# Shaping an antibody interface against a DUF4287 protein

The target is a DUF4287 domain-containing protein from Bacteroidota, or possibly one domain of it: MNKINLTAYYATIKKKTGKTPGDFKTLAITKGYFENGILKPTIKAAEVIAWLKADFGLGHGHSLAIYHSLKEDVGQA

The starting binder is an antibody Fv: VH: EVQLQQSGVELVRAGSSVKMSCKASGYTITSYAMNWVKQRPGQGLEWIGYNYASIGLIAYNEKFKGKTTLTVDKSSSTAYMQLRSLTSEDSAVYFCARHRGLYLFQGLGYWGQGTTLTVSS VL: DIQMTQIPSSLSASLGDRVSISCRASQDIENGLNWYQQKPDGTIKLLIYFASSLQSGVPSRFSGSGSGTDYSLTISNLEQEDIATYFCQQSYDVPYTFGGGTKLEIK

The predicted pose of the binder on its target:
């Protein structure tokens, strides 16, 4: 993974929305997307992307990147 | 190493359907989005859509929605594109391509060799 | 959809030359711009992603630059193997869209 390019990608998201991946995780928890610290299996990528587009105006690529940040926490031990 | 091996030349009649394949090796096919791209002779490249099987996400170029169905079979490590109601406009080379990584900004890092489709009246 | 305007459509140059290909987006694509090479046999490979990042295995004589709406691919010290058609592509949003291509010939 090219960490410098991913950092720039998140910086653009923050410029557009004022929010970091951590902020989106907090919002997703409040929205009920998480259970036991992990993203619920019933919450699919399309739903998360739709939410991010509708509420924050993010493009498809940016929304998918945020979705991955939420899922990465699930796959990490 | 990542490799994408596409099915061979297709000669089909107008009005019929065709299903072409893209066999992936060197990685787990469901872990990355599999894209499909159309190239007609003398024309540029047109993105059709992708299937990102492990997260249940399929994205289509609206132009191709209704015309195409994108599927992935994990057990055979093969992605499929079905085109229906074929016309001469569908005659083209079709590529499968995988993103370099998980993020769209990383570009299409791996390409199949292309499948040539010829639609006859 | 984001339109990509690529110029020139064809280019003729000599071995050892330095050439540049221009790609303009209809809106700010925030460095979400990739470059591909299509060899005469039809095979396609990624050269540059995210405006300026060089793909593994691609010679350093290829470079990408630009930001916002205006991007360029530069090929220095042209070699015979560089005979190909080059495409830019935005990956900022779906549908992905490609420039019209630049056919490079060596005289």
């Amino acid at each position: 993974m090219n960490k410098i390019n991913l950092t720039a990608y998140y910086a653009t998201i923050k410029k557009k929305t004022g929010k970091t991946p951590g902020d989106f995780k907090t919002l997703a928890i409040t929205k009920g997307y998480f259970e036991n610290g992990i993203l619920k299996p019933t919450i699919k990528a399309a739903e998360v992307i739709a939410w991010l587009k509708a509420d924050f105006g993010l493009g498809h690529g940016h929304s998918l990147a945020i979705y991955h940040s939420l899922k990465e926490d699930v796959g990490q031990a | 190493e990542v490799q994408l091996q596409q099915s061979g030349v297709e000669l089909v009649r107008a009005g019929s359907s065709v299903k072409m394949s893209c066999k992936a090796s060197g990685y787990t096919i469901t872990s990355y989005a599999m894209n499909w791209v159309k190239q007609r002779p003398g024309q540029g490249l047109e993105w059709i859509g992708y299937n990102y099987a492990s997260i249940g996400l399929i994205a289509y170029n609206e132009k191709f929605k209704g015309k195409t169905t994108l599927t992935v079979d994990k057990s055979s490590s093969t992605a499929y594109m079905q085109l229906r109601s074929l016309t001469s406009e569908d005659s083209a080379v079709y590529f499968c391509a995988r993103h370099r990584g998980l993020y769209l900004f990383q570009g299409l890092g791996y390409w199949g060799q292309g499948t040539t489709l010829t639609v006859s009246s | 959809d984001i339109q990509m305007t690529q110029i020139p459509s064809s280019l003729s140059a000599s071995l050892g030359d330095r050439v540049s290909i221009s790609c303009r987006a209809s809106q700010d694509i925030e460095n979400g711009l990739n470059w591909y090479q299509q060899k005469p046999d039809g095979t396609i490979k990624l050269l540059i992603y995210f405006a300026s990042s060089l793909q593994s295995g691609v010679p350093s004589r290829f470079s990408g630059s630009g930001s916002g709406t205006d991007y360029s691919l530069t090929i220095s010290n042209l070699e015979q193997e560089d005979i190909a058609t080059y495409f830019c592509q935005q990956s900022y949003d779906v549908p992905y869209t490609f420039g019209g291509g630049t056919k490079l010939e060596i005289k």

The site is mostly helical. VH covers target Ala45, Ala46 and Ile49 and much of the stretch from His60 to His68. VL lies along the target's N-terminal helix, which CDR-H3 also touches, and reaches target His60 through CDR-L3.

All structures and binding effects here are computed by a predictive model, not measured. Numbering is sequential along each chain. Each step mutates the reference, the best design so far, and is compared with it.

## The VL face and the edge of CDR-H2

Step 1. What happens with VH I55V, VL D93N and VL V94N?

Prediction: The variant ranks worse and is set aside. VH Val55 still rests against target Ala45 and Tyr67, but the VL mutations give up a hydrogen bond to the backbone of target His60 and packing against that residue. Contacts from VL Tyr49 and Tyr92 also disappear. This suggests a cost in CDR-L3, though no mutation is isolated.

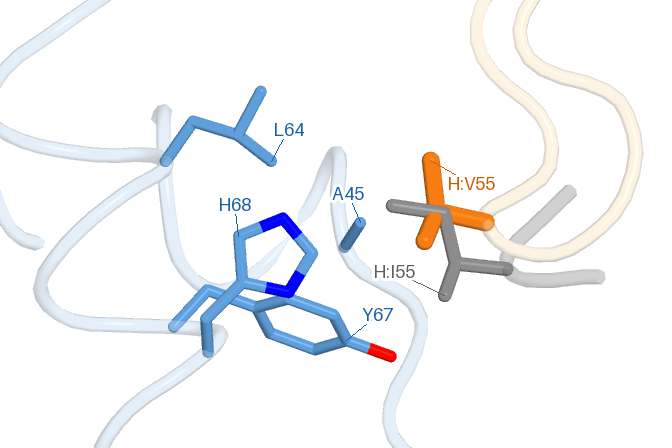
VH I55V, with the old side chain gray, the new one orange, and target Ala45, Leu64, Tyr67 and His68 blue. Only one of the repeated predictions is pictured each time, with dashes for its possible hydrogen bonds; some don't hold up in repeat predictions, and the text doesn't count them.

Step 2. How does VL S91T fare?

Prediction: It is inferior by the score and is dropped. Threonine adds a methyl group in CDR-L3, but neither residue consistently touches the target, so the contacts offer no explanation.

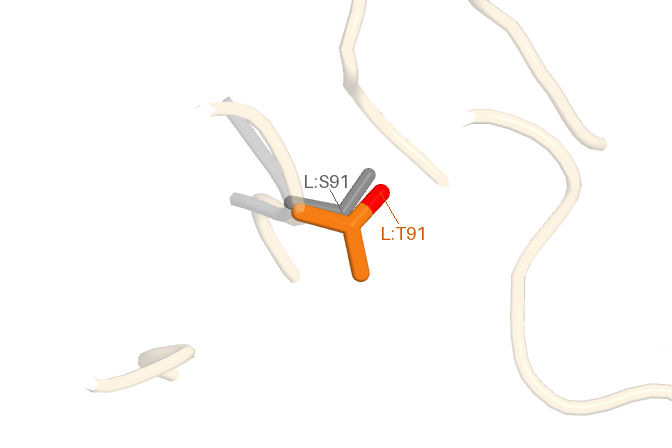
VL S91T, with no target residue near enough to show.

Step 3. What do VL E30D and VL Y49N do together?

Prediction: The pair is predicted to be deleterious, so the reference stands. In CDR-L1, the shorter aspartate hydrogen-bonds to target Thr12 but loses glutamate's salt bridge to Lys16. In the framework, VL Asn49 only grazes target Asn5, whereas tyrosine hydrogen-bonds to Asn2. Either mutation could be responsible.

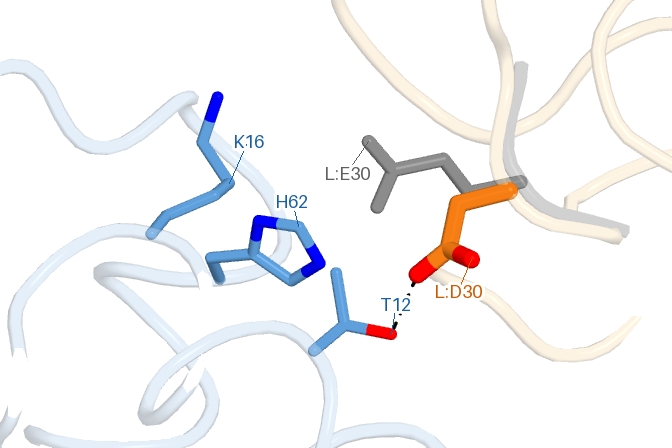
VL E30D beside target Thr12, Lys16 and His62.

Step 4. What about VL E30L?

Prediction: It ranks better and becomes the reference. Leucine keeps the contact with target Thr12 and trades the Lys16 salt bridge for packing, plausibly against lysine's nonpolar stem. A charge therefore seems unnecessary here. Meanwhile, target Asn5 gains a hydrogen bond from VL Tyr49 and loses its contact with VL Phe50.

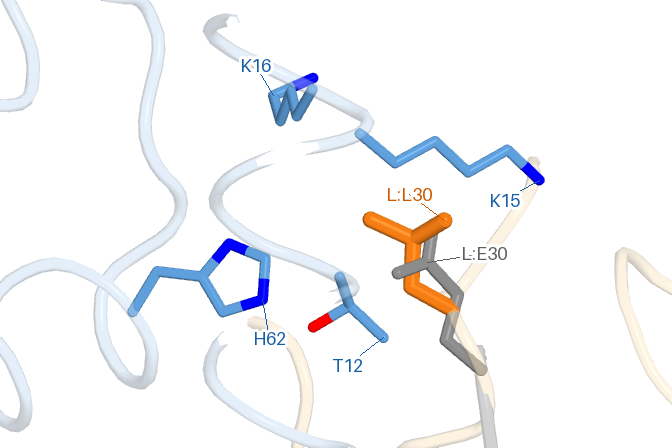
VL E30L beside target Thr12, Lys15, Lys16 and His62.

Step 5. What is the effect of VL D93N alone?

Prediction: The variant is far less likely to bind, by the model, and is discarded. In the reference, VL Asp93 forms a salt bridge with target Lys53, lies against Gly59 and hydrogen-bonds to the His60 backbone. Asparagine is similar in shape but uncharged, and the model cannot place this variant reliably. The charge appears important, at least in this background.

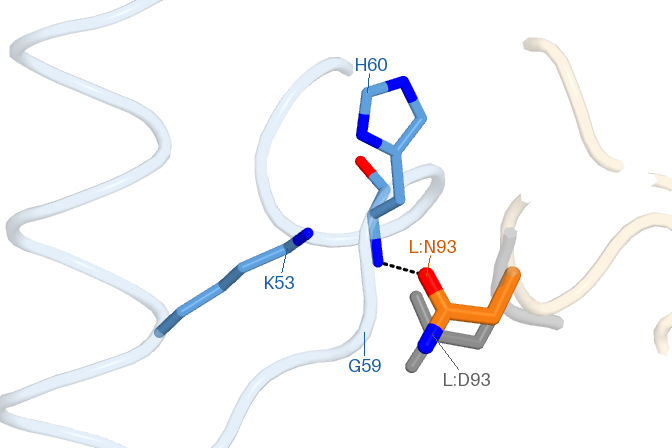
VL D93N beside target Lys53, Gly59 and His60.

## CDR-H3 and its neighbors

Step 6. What follows from VH Y52N, VH L104F and VL S53V?

Prediction: The combination ranks far worse and is not kept. In the reference, VH Tyr52 touches target Leu64 and hydrogen-bonds to His68, VH Leu104 fits against target Gly61 and Leu64, and VL Ser53 hydrogen-bonds to target Asn5. The variant has no dependable binding geometry. A lost ring, added bulk and a missing hydroxyl are all possible causes.

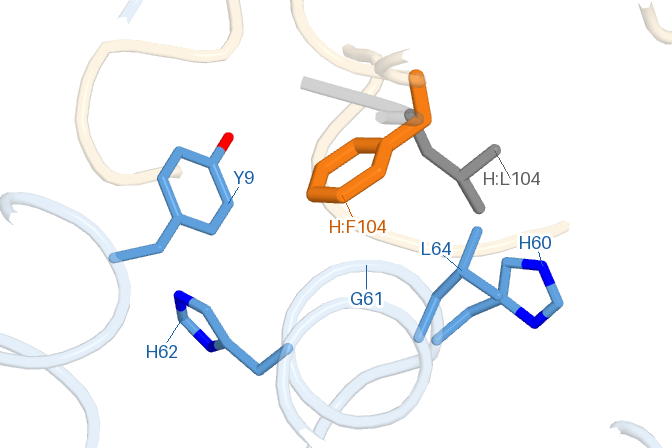
VH L104F among target Tyr9, His60, Gly61, His62 and Leu64.

Step 7. How do VH F105I and VH Q106D compare with the reference?

Prediction: They are predicted to destabilize the complex greatly and are dropped. VH Phe105 spans target Asn5, Leu6 and Tyr9, while isoleucine reaches Tyr9 and His62. VH Asp106 hydrogen-bonds to target Tyr9, where glutamine merely brushes Asn2. Contacts with target Lys16, Ile49 and Gly61 are lost elsewhere, suggesting a wider disturbance.

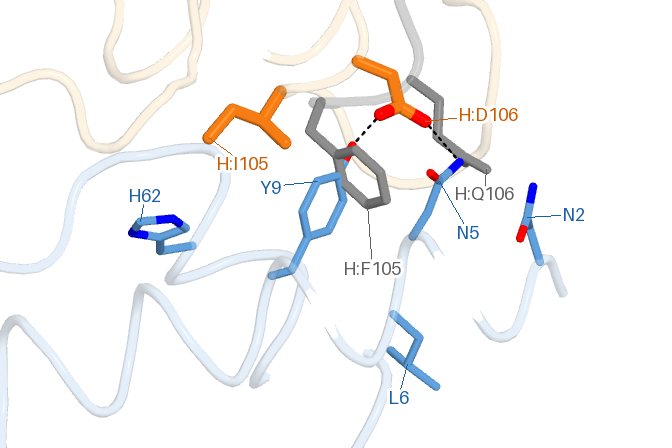
VH F105I and Q106D with target Asn2, Asn5, Leu6, Tyr9 and His62.

Step 8. What comes of VH F105N, VL D93L and VL V94N?

Prediction: The set is far inferior by the score and is discarded. It removes the ring lying on the target's N-terminal helix, the charge paired with target Lys53 and the nonpolar side chain against target His60. The model settles on no convincing arrangement, and the three effects cannot be separated.

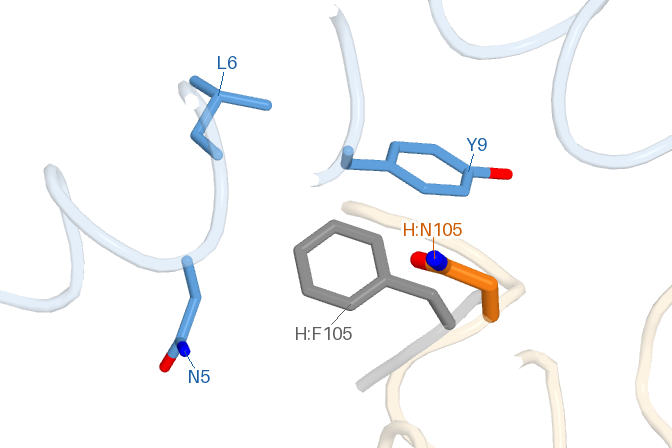
VH F105N, overlaid on the reference pose, with target Asn5, Leu6 and Tyr9.

Step 9. What if VH F105I is paired with VH A53P?

Prediction: This pair ranks far worse, leaving the reference in place. VH position 53 has no stable target contact either way. VH Ile105 keeps target Tyr9 but loses Asn5 and Leu6, and several other contacts rearrange. Both variants containing F105I fare poorly, which points to a need for the broad aromatic ring without proving it.

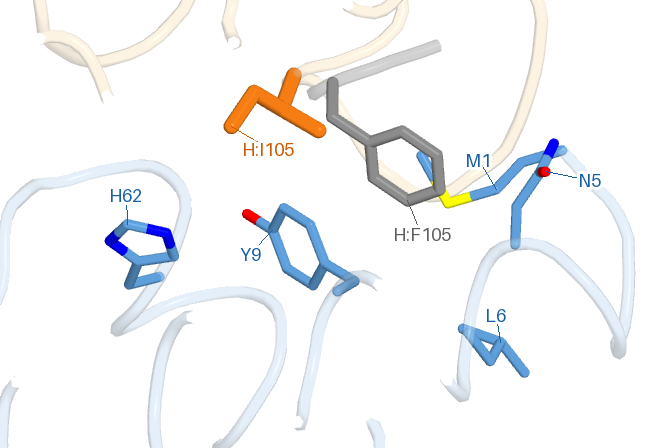
VH F105I with target Met1, Asn5, Leu6, Tyr9 and His62.

## In and around the VH loops

Step 10. What do VH G56E and VH L102P change?

Prediction: They are predicted to stabilize the complex, and both enter the reference. In CDR-H2, glutamate forms a salt bridge with target Lys44, where glycine has no lasting contact. In CDR-H3, proline retains the backbone hydrogen bond to target His68 and adds packing against it, perhaps also stiffening the loop. Either or both may supply the gain.

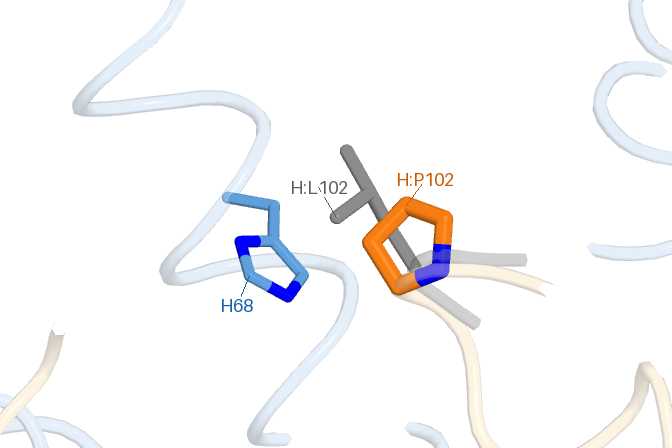
VH L102P beside target His68.

Step 11. How do VH A33P, VH L108I and VL Y96F fare?

Prediction: The trio is superior by the score and is carried forward. None of these positions steadily touches the target, before or after. They may adjust loop shape or packing within the Fv, but the contacts leave the gain unexplained.

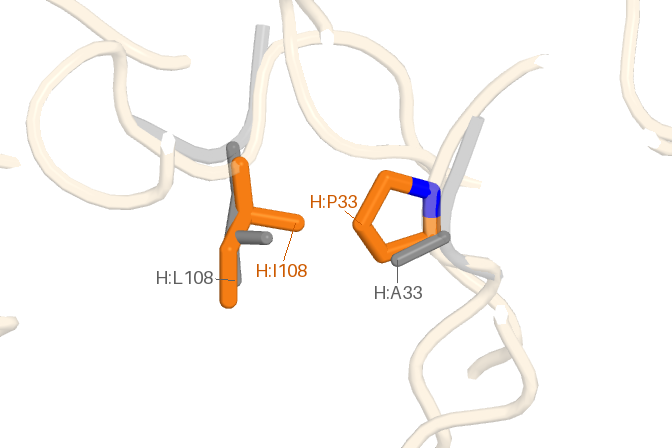
VH A33P and L108I, with no target residue near enough to show.

Step 12. What does VH Y50K do?

Prediction: It is predicted to be strongly deleterious and is rejected. This CDR-H2 tyrosine both leans on target His60 and hydrogen-bonds to it. With lysine, the binder's placement becomes uncertain. A flexible, positively charged chain is probably a poor substitute for a rigid ring bearing a hydroxyl.

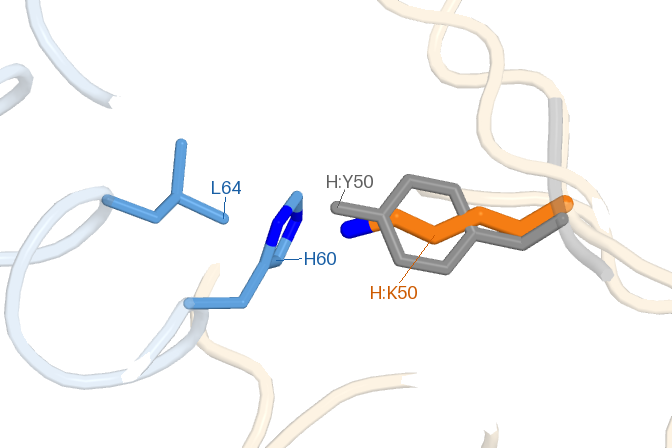
VH Y50K beside target His60 and Leu64.

Step 13. What results from VH Y52R with VH L104S?

Prediction: The variant is much less likely to bind, by the model, and is set aside. VH Tyr52 and Leu104 together cover target Gly61, Leu64 and His68. With arginine and serine, no reliable complex emerges. Both original residues touch target Leu64, so that hydrophobic patch may tolerate polar replacements poorly.

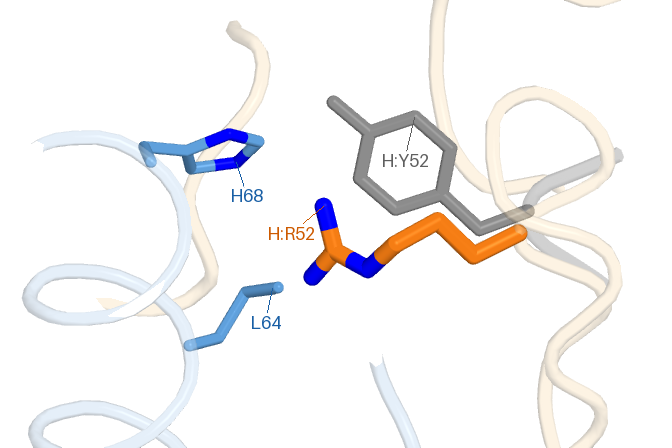
VH Y52R, overlaid on the reference pose, with target Leu64 and His68.

Step 14. What about VH L57I, VH Y103R and VL V94G?

Prediction: They rank far worse and are not retained. VH Ile57 preserves leucine's contacts. VH Arg103 keeps tyrosine's packing on target Leu6, Ala65 and His68, adding a hydrogen bond to Tyr10 and a salt bridge to Glu72. VL Gly94 nearly lets go of target His60, which VL Phe96 now touches. The contacts do not readily explain so large a drop, though burying a charge or loosening CDR-L3 might.

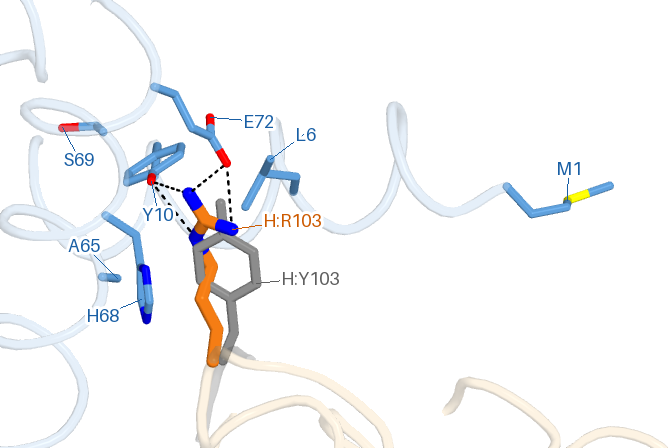
VH Y103R with target residues including Leu6, Tyr10, Ala65, His68 and Glu72.

Step 15. How does VH Y103D perform?

Prediction: It is far inferior by the score, and the reference stands. Aspartate touches target Leu6 but loses Ala65 and His68. A short, charged side chain seems unable to bridge the two helices as tyrosine does.

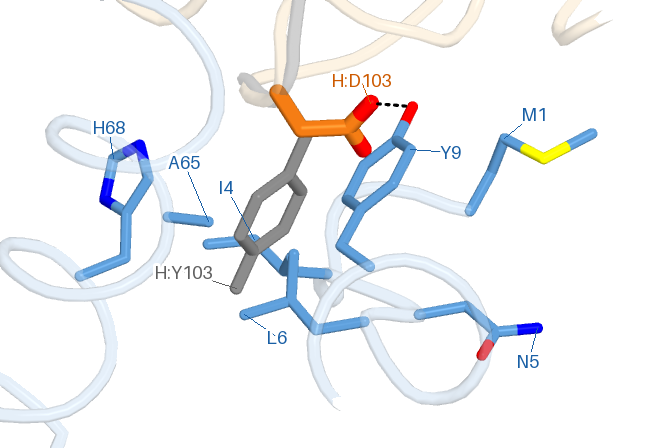
VH Y103D with target residues including Leu6, Tyr9, Ala65 and His68.

## The flanks of the site

Step 16. What happens when VH L57Y accompanies VL D93N?

Prediction: The pair is predicted to be roughly neutral and is not adopted. VH Tyr57 keeps leucine's contacts with target Ala45, Ala46 and Ile49 and also reaches His60. VL Asn93 holds the hydrogen bond to the target His60 backbone but loses Lys53 and Gly59, and VL Tyr92 loses its bond to the target Gly59 backbone. Tyrosine may offset the cost seen in step 5, but the reference has also changed since then.

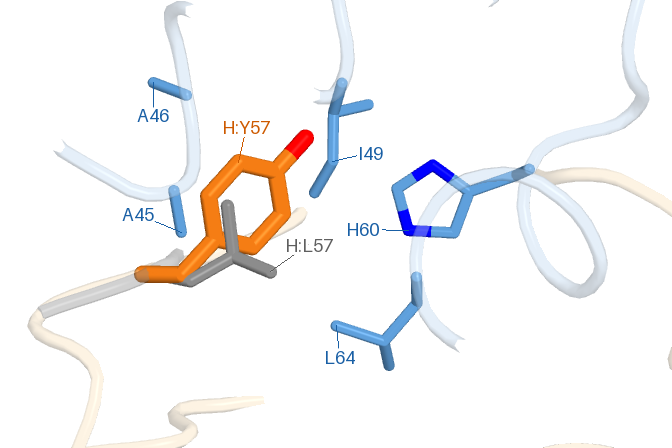
VH L57Y with target Ala45, Ala46, Ile49, His60 and Leu64.

Step 17. What is the effect of VL S53K?

Prediction: It ranks about the same, so the reference is unchanged. Lysine gives up serine's hydrogen bond from CDR-L2 to target Asn5, and VH Phe105 also loses touch with that residue. These contacts appear to contribute little.

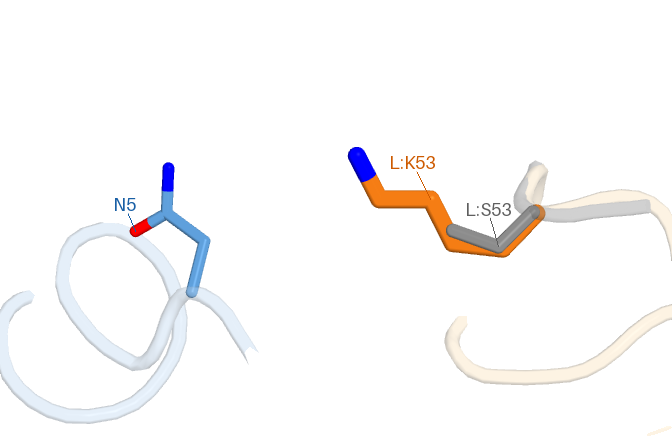
VL S53K beside target Asn5.

## The whole interface

The best design comes from step 11 and ranks far better than the start, with a confidently predicted interface. It carries VH A33P, G56E, L102P and L108I, plus VL E30L and Y96F.

Its sequence is: VH: EVQLQQSGVELVRAGSSVKMSCKASGYTITSYPMNWVKQRPGQGLEWIGYNYASIELIAYNEKFKGKTTLTVDKSSSTAYMQLRSLTSEDSAVYFCARHRGPYLFQGIGYWGQGTTLTVSS VL: DIQMTQIPSSLSASLGDRVSISCRASQDILNGLNWYQQKPDGTIKLLIYFASSLQSGVPSRFSGSGSGTDYSLTISNLEQEDIATYFCQQSYDVPFTFGGGTKLEIK

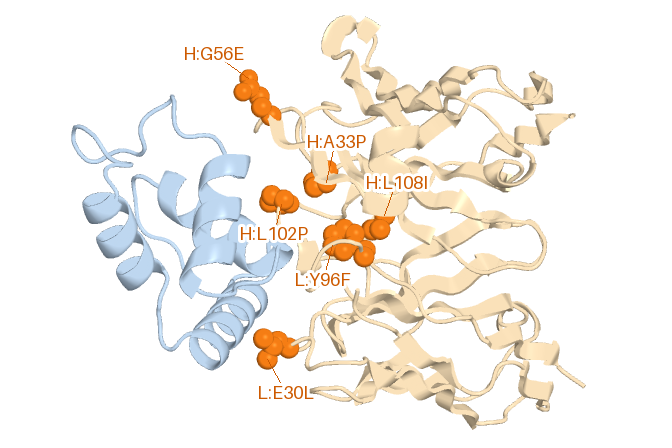
The final complex, with the target pale blue, the binder pale orange and side chains that differ from the start as orange spheres.

The predictions favor an aromatic and hydrophobic center. Single mutations support VH Tyr50 against target His60, and VH Tyr103 across target Leu6, Ala65 and His68. Combined mutations suggest keeping VH Phe105 on the target's N-terminal helix, VH Tyr52 and Leu104 around target Leu64, and VL Val94 against target His60.

Toward the edges, they favor nonpolar VL Leu30 against target Thr12 and Lys16, and acidic VL Asp93 near target Lys53, although one combination tolerates asparagine there. VH Glu56 near target Lys44 and VH Pro102 against target His68 are favored as a pair, and VH Pro33, VH Ile108 and VL Phe96 as a group.

The predictions argue against replacing the central rings with small or charged side chains, and against assuming that an added hydrogen bond or salt bridge makes a better design.